The starting design was an antibody Fv directed at the SecDF P1 head subdomain domain-containing protein of Pelagibacterium. Its heavy chain lay along a strand of the target, and its light chain met a neighbouring helix. All structures and binding outcomes described here came from computation, not from experiment.

Target sequence: MRKIVFSLVLGLWASMGFATASAAETLVLDIEEAAMAVDGQTGRPVLDIRLEAGSAKTFGDLTVRHLSEVLDVVLDGKILTSPRVQSPILEGSLRITGDFSEAEVEAMAERIASGATFEVRTGTP

Starting design: VH: EVQLVESGGGLVQPGGSLRLSCAASGFTISFGAMHWVRQAPGKGLEWVASIKPAYGSTSYADSVKGRFTISADTSKNTAYLQMNSLRAEDTAVYYCARLFLRSGGKARMYWGQGTLVTVSS VL: DIQMTQSPSSLSASVGDRVTITCRASQSIGNLLAWYQQKPGKAPKLLIYSASNLESGVPSRFSGSRSGTDFTLTISSLQPEDFATYYCQQNGLLSSLILTFGQGTKVEIK

Predicted complex (target, then binder):
């Protein structure tokens, strides 16, 4: 039985109508483990990420501050997805979803393992 | 701390069976893949089998297909290698291993200490 | 599947020598290659991860490099404790559950 937090996209849509503007932030995240997976509900390739403890804490705090706001998920300077923060993400587990092929997800995992910068950005339309 | 501890090795006759265990701690095996690698006396490292427990996906080296079965029990955080129809050439130290794909270029494989399987008449 | 061709299979060297061991991947694997040292009766010990990164506690005389699909482990000045067998290993890429090892290079005392 796997404790995978729903994708950032799915977890971030719950709080429509209560967004408040916040200062823009960029947060570089340290990843303890990344893996390609197949979402059991959609059958699509996804990238599962478990953050290192320090990043789990700072990311959790960021999601509290930016409830109902758009969060850009960025790998190596390229936006992978831009979900809305629907609820705080406190356990440091993320599922990156989108219209990705297996090859694309594998390339993301390879870039992470090869030293690519993984970050989140707030405050951008 | 990541730890992998193999057990279940021993002496067995040709045609016999053994089940190896790899108890993991410091991480959850359901998140990625677990591997078995063996090394016969005086020989190099040979990959044997792998499993992704979340999917039940498995893969086997040709030398063991049909005779060995890799499995996992995520509730016990343990991987297994069921070895049937054992042959003398299966004599080896069997290691379990785990690859972590970490950021910052820190991806690496962790290994257990190994368990010896001897197949002899 | 990815094939790893490691050379040489053995070499003889003296303390103080510069030793070079190579691995070639049959297709691109990026930097996802590790180097291990193994002494008789012991599990493999990680030396180099991600092609060129030195594992904590490994002496700085060990280094790794990559040129395309060619990977090199170098020992700049061989020490008595470095007589061992060395393996390259591609890091279990990505869409496959298959690990691939080089056949090993035994470094012996001349």
């Amino acid at each position: 039985m796997r404790k995978i937090v729903f994708s950032l996209v799915l977890g971030l849509w719950a709080s429509m109508g209560f967004a408040t503007a916040s200062a823009a932030e960029t947060l570089v995240l340290d990843i303890e483990e990344a893996a390609m997976a197949v979402d059991g509900q959609t059958g699509r390739p996804v990238l599962d990420i478990r953050l290192e403890a320090g990043s789990a804490k700072t990311f959790g705090d960021l999601t509290v501050r930016h409830l109902s706001e758009v969060l850009d998920v960025v790998l190596d300077g390229k936006i992978l997805t831009s979900p809305r923060v629907q609820s705080p993400i406190l356990e440091g587990s993320l599922r990156i979803t989108g219209d990705f092929s297996e090859a694309e997800v594998e390339a993301m995992a390879e870039r992470i393992a090869s030293g690519a910068t993984f970050e989140v950005r707030t405050g951008t339309p | 701390e990541v730890q992998l501890v193999e057990s279940g090795g021993g002496l067995v006759q040709p045609g016999g069976s053994l089940r190896l265990s790899c108890a993991a701690s410091g991480f959850t095996i359901s998140f990625g893949a677990m591997h078995w690698v063996r090394q016969a006396p005086g020989k190099g490292l040979e990959w044997v089998a792998s499993i992704k427990p979340a999917y039940g996906s498995t893969s086997y080296a040709d030398s063991v297909k049909g005779r060995f079965t890799i499995s996992a029990d995520t509730s016990k955080n343990t991987a297994y290698l069921q070895m049937n129809s054992l042959r003398a050439e299966d004599t080896a130290v069997y290691y379990c291993a785990r690859l972590f794909l970490r950021s910052g270029g820190k991806a690496r494989m962790y290994w257990g200490q190994g368990t010896l399987v001897t197949v002899s008449s | 599947d990815i094939q790893m061709t490691q050379s040489p299979s053995s070499l003889s060297a003296s303390v103080g020598d510069r030793v070079t061991i190579t691995c070639r991947a049959s297709q691109s694997i990026g930097n996802l290659l590790a180097w291990y040292q193994q002494k008789p009766g012991k599990a493999p010990k990680l030396l180099i991860y991600s092609a060129s990164n030195l594992e904590s506690g490994v002496p700085s005389r060990f280094s790794g490099s990559r040129s395309g699909t060619d990977f090199t482990l170098t020992i700049s000045s061989l020490q008595p404790e470095d007589f061992a067998t060395y393996y390259c290993q591609q890091n279990g890429l990505l869409s496959s559950l298959i690990l691939t090892f080089g056949q090993g290079t035994k470094v012996e005392i001349k």

Residues were numbered sequentially along each chain. Heavy-chain CDR-H3 followed target I31 to A34, forming backbone hydrogen bonds through L101 and S103 and salt bridges through R98 and R102. Heavy-chain F31 and Y55 rested against the target's strands, while light-chain L32, L94 and S95 contacted the helix at E106 and E110. Each candidate was built on, and compared with, the best design so far, termed the template.

The first candidate carried heavy-chain K52Y, replacing a CDR-H2 lysine that grazed target M36. The substitution seemed to diminish predicted affinity sharply. No reliable binding pose emerged, possibly because the ring could not be accommodated in the loop as it stood.

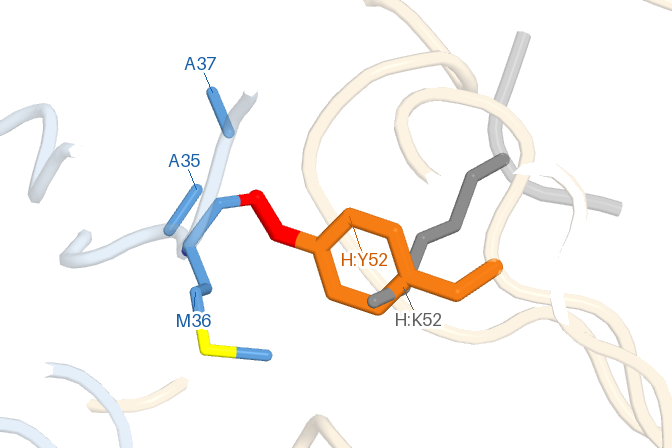
Heavy-chain K52Y near target A35, M36 and A37, with the old side chain gray, the new one orange and target residues blue. Here and below, any dashes link polar atoms that lie close in one sampled model; some don't hold up in repeat predictions, and the text doesn't count them.

Heavy-chain A54Q was paired with G105T. A54 had no lasting target contact, and G105 brushed target I112 to G115. This variant behaved in the model as a severely compromised binder. Its placement was uncertain, and added bulk at either site could have been responsible.

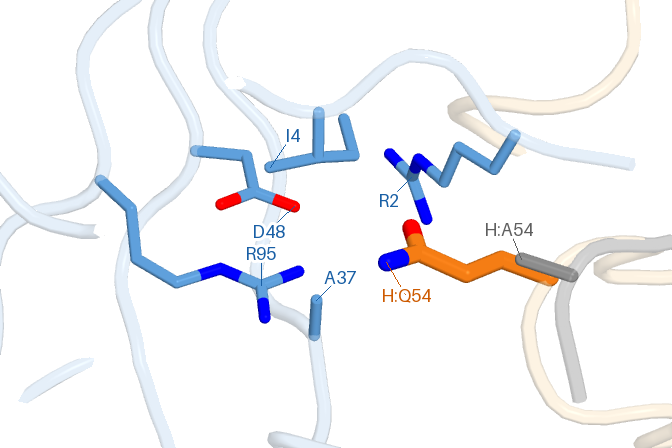
Heavy-chain A54Q, overlaid on the template's pose, with target A37, D48 and R95.

Heavy-chain K106L replaced a lysine in slight contact with target A113. Bearing this substitution, the Fv was predicted to bind much less strongly. It could not be docked with confidence, a loss that so small a contact did not explain.

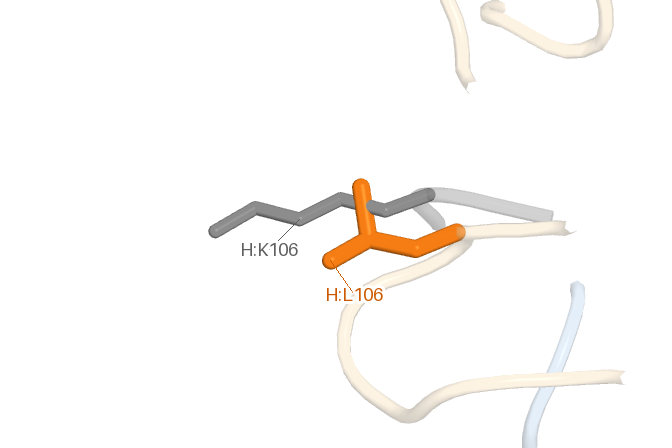
Heavy-chain K106L, with no target residue close enough to be drawn.

Heavy-chain F100W and L101F came next. F100 lay against target E33, while L101 touched A113 and hydrogen-bonded to the A34 backbone. Once both were made, the modelled interaction was badly undermined. No dependable pose remained, suggesting that at least one larger ring crowded the backbone pairing.

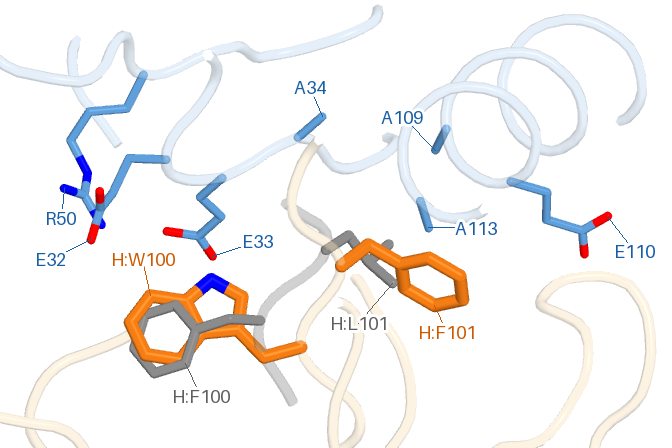
Heavy-chain F100W and L101F among target E33, A34, R50 and A113.

Heavy-chain K52Y was then combined with A54G, altering the lysine near target M36 and the alanine that lacked a stable contact. The pair left the Fv a far stronger predicted binder and became the template. Y52 lay against target M36 and hydrogen-bonded to its backbone, and G54 formed a backbone hydrogen bond with target V38. Since K52Y alone had fared poorly, glycine probably gave the loop the room or flexibility to seat the tyrosine. A54G was not tested alone.

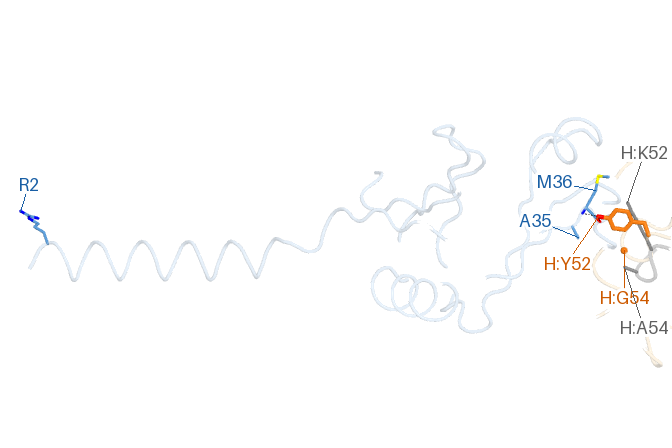
Heavy-chain K52Y and A54G beside target A35 and M36.

The next candidate combined heavy-chain S103F with light-chain S95Y. S103 nestled against target I31 and hydrogen-bonded to its backbone, while S95 touched E102 and hydrogen-bonded to E106. In the template, the pair appeared highly unfavorable to predicted binding. No credible complex was obtained, and either ring might have disrupted the bonds of the serine it replaced.

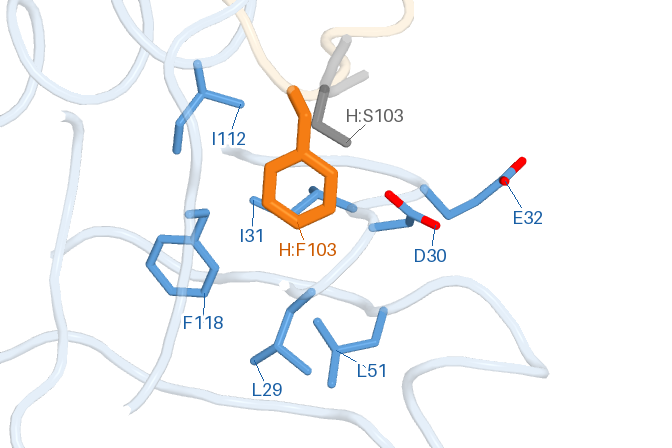
Heavy-chain S103F, overlaid on the template's pose, with target L29, D30, I31 and I112.

Heavy-chain G54A, at the backbone link to target V38, was introduced with light-chain N31D, at an asparagine that skimmed target S114. Together they seemed to reduce computed affinity greatly, and the pose became unreliable. This recreated the Y52 and A54 combination of the first candidate, although a new negative charge near an acidic helix may also have contributed.

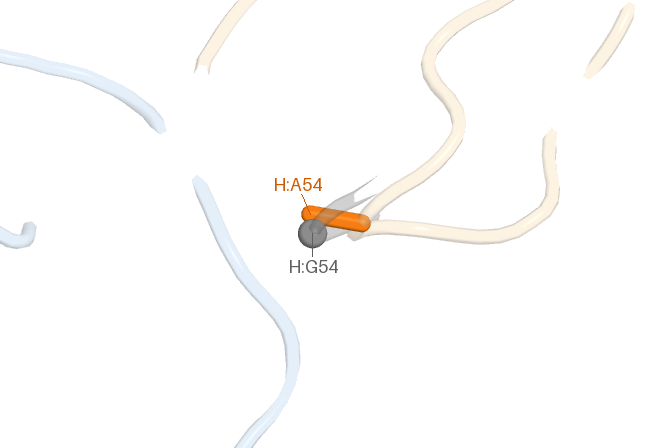
Heavy-chain G54A, with no target residue within drawing range.

Heavy-chain R98K exchanged the arginine that formed a salt bridge with target E33. The variant behaved as an improved binder in the model and was carried forward. Lysine kept the salt bridge, and light-chain L94 gained contact with target A109. The smaller cationic group may have let the Fv settle differently against the helix.

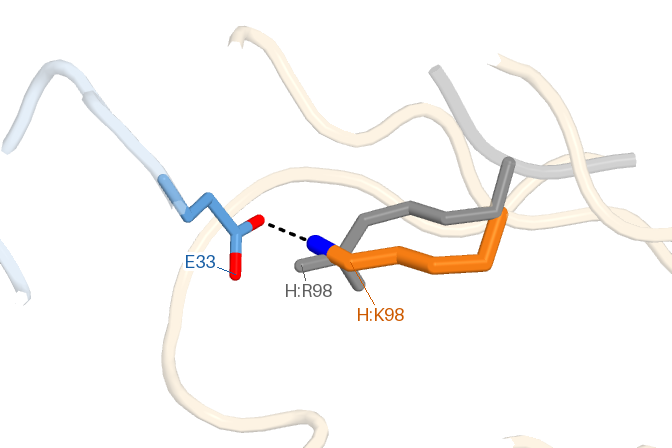
Heavy-chain R98K and target E33.

Heavy-chain G54T and S103G changed the residues bonded to the backbones of target V38 and I31, respectively. With both, the Fv was expected to bind less strongly. T54 lost its hydrogen bond and only grazed target M36 to V38. G103 retained the backbone pairing with I31 but lacked the serine's side-chain contacts. Either loss could have accounted for the decline.

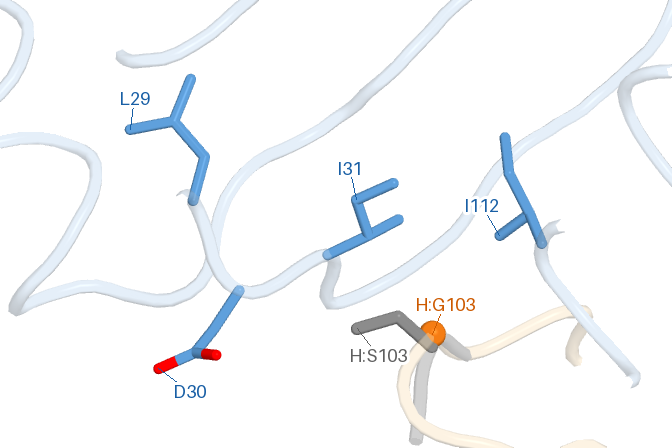
Heavy-chain S103G near target L29, D30, I31 and I112.

Heavy-chain G104T was tested with light-chain L94I. G104 lightly touched target I112 and G115, and L94 rested on M36 and A109. With these in place, the predicted interaction was greatly weakened. T104 remained peripheral, while I94 kept M36, lost A109 and made a backbone hydrogen bond to E106. Heavy-chain R102 also gained a hydrogen bond to the target E32 backbone. These contacts did not explain so large a drop, although a β-branched residue might have strained either loop.

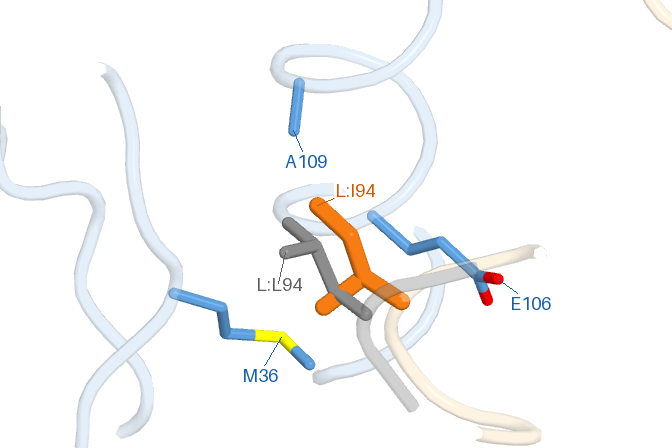
Light-chain L94I with target M36, E106 and A109.

Light-chain N31S shortened the residue at the fringe of target S114. It left the Fv about as good a predicted binder, and the template was unchanged. Serine made no persistent contact, suggesting that the asparagine had contributed little.

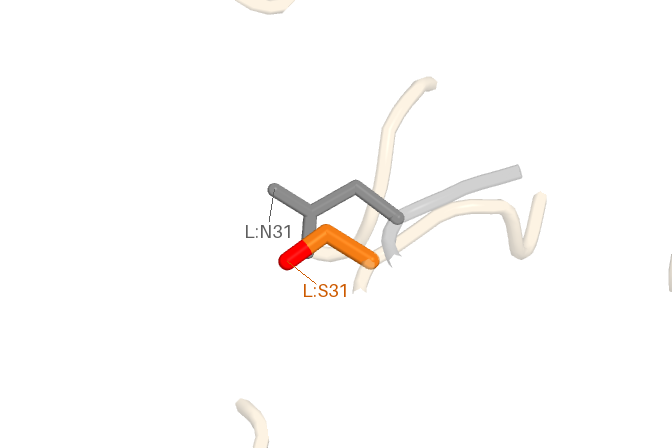
Light-chain N31S, with no target residue near enough to be shown.

Heavy-chain G54F replaced the glycine bonded to target V38. On its own, it appeared strongly detrimental to modelled binding. No trustworthy pose was found, consistent with a close backbone approach that left little room for a side chain.

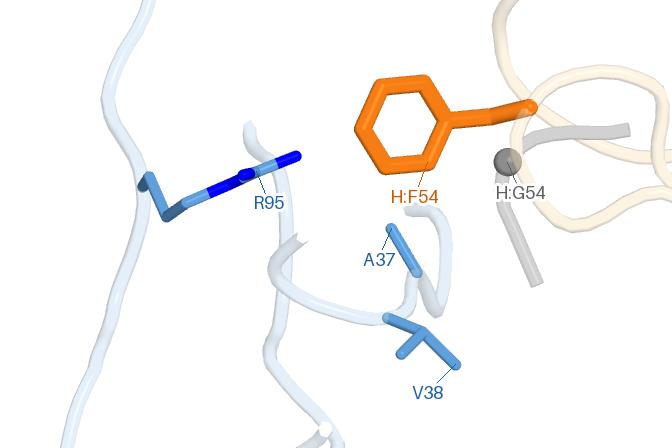
Heavy-chain G54F, overlaid on the template's pose, with target A37, V38 and R95.

Heavy-chain R102F replaced an arginine that lay along target E32 and formed a salt bridge with it. This seemed to lower predicted affinity steeply. The Fv lost its defined placement, plausibly because a rigid, uncharged ring was a poor partner for glutamate.

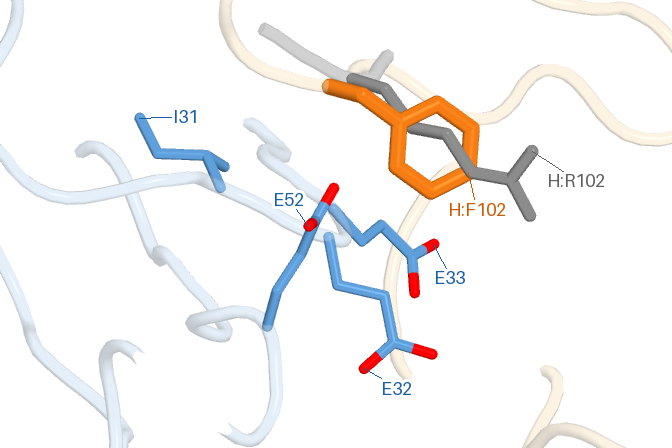
Heavy-chain R102F near target I31, E32, E33 and E52.

Heavy-chain S103D altered the serine bonded to target I31, and light-chain I29K altered a residue with no regular target contact. The variant behaved as a much poorer binder in the model, with no settled pose. Aspartate may have been repelled by target D30, or lysine may have disturbed the fold of CDR-L1.

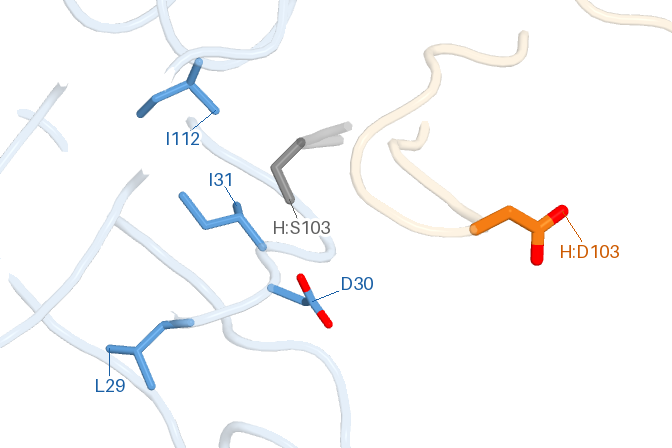
Heavy-chain S103D, overlaid on the template's pose, with target L29, D30, I31 and I112.

Light-chain G30T and S95R replaced a glycine bordering target S114 and the serine hydrogen-bonded to E106. Bearing both, the Fv was predicted to bind more strongly, and it became the template. T30 rested against target E110. Light-chain R95 kept the backbone hydrogen bond to E106, added a salt bridge with it, and stretched across M36, E102 and A103. A long cationic side chain probably suited this acidic helix, although neither substitution was isolated.

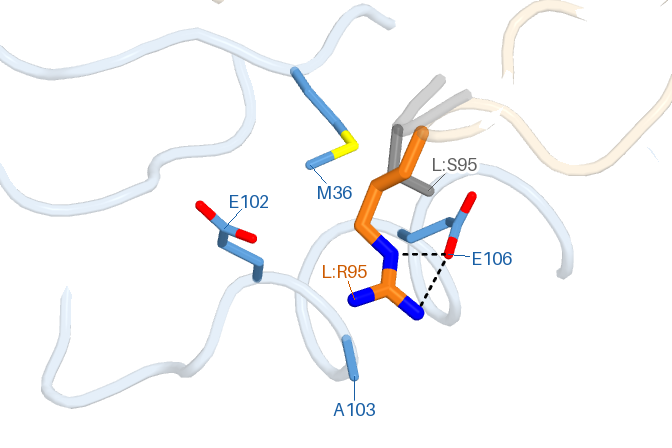
Light-chain S95R with target M36, E102, A103 and E106.

This design was the best overall, with a confidently modelled interface and far better predicted binding than the start. It carried heavy-chain K52Y, A54G and R98K, and light-chain G30T and S95R.

Final design: VH: EVQLVESGGGLVQPGGSLRLSCAASGFTISFGAMHWVRQAPGKGLEWVASIYPGYGSTSYADSVKGRFTISADTSKNTAYLQMNSLRAEDTAVYYCAKLFLRSGGKARMYWGQGTLVTVSS VL: DIQMTQSPSSLSASVGDRVTITCRASQSITNLLAWYQQKPGKAPKLLIYSASNLESGVPSRFSGSRSGTDFTLTISSLQPEDFATYYCQQNGLLRSLILTFGQGTKVEIK

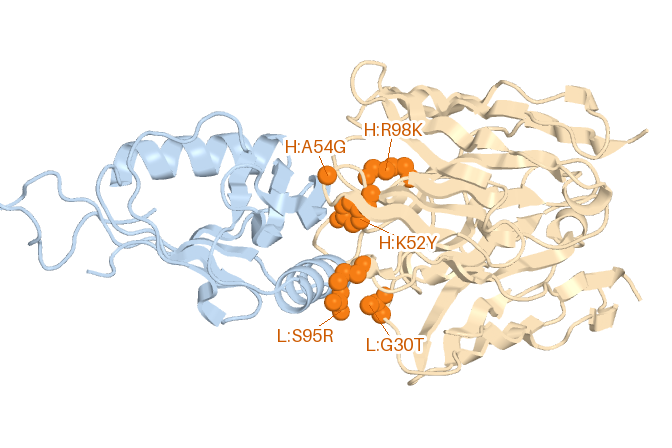
The final complex, with the target pale blue, the binder pale orange and side chains differing from the start as orange spheres.

Overall, the predictions favored a binder that hydrogen-bonded to the target backbone at I31, A34, M36 and V38, using heavy-chain S103, L101, Y52 and G54. Tyrosine at heavy-chain 52 was favored only alongside glycine at 54. Heavy-chain F31, Y55 and F100 supplied aromatic packing throughout, and light-chain L32 and L94 lay against the helix, joined finally by T30.

The target's glutamates were best met by flexible cations: heavy-chain K98 at E33, light-chain R95 at E106, and heavy-chain R102 at E32, although the final model showed only packing for that last pair. The predictions argued against side chains at heavy-chain 54 and against replacing heavy-chain R102 with phenylalanine or K106 with leucine. Less certainly, since the evidence came from paired substitutions, they also disfavored added bulk or negative charge in the CDR-H3 segment that followed the target strand.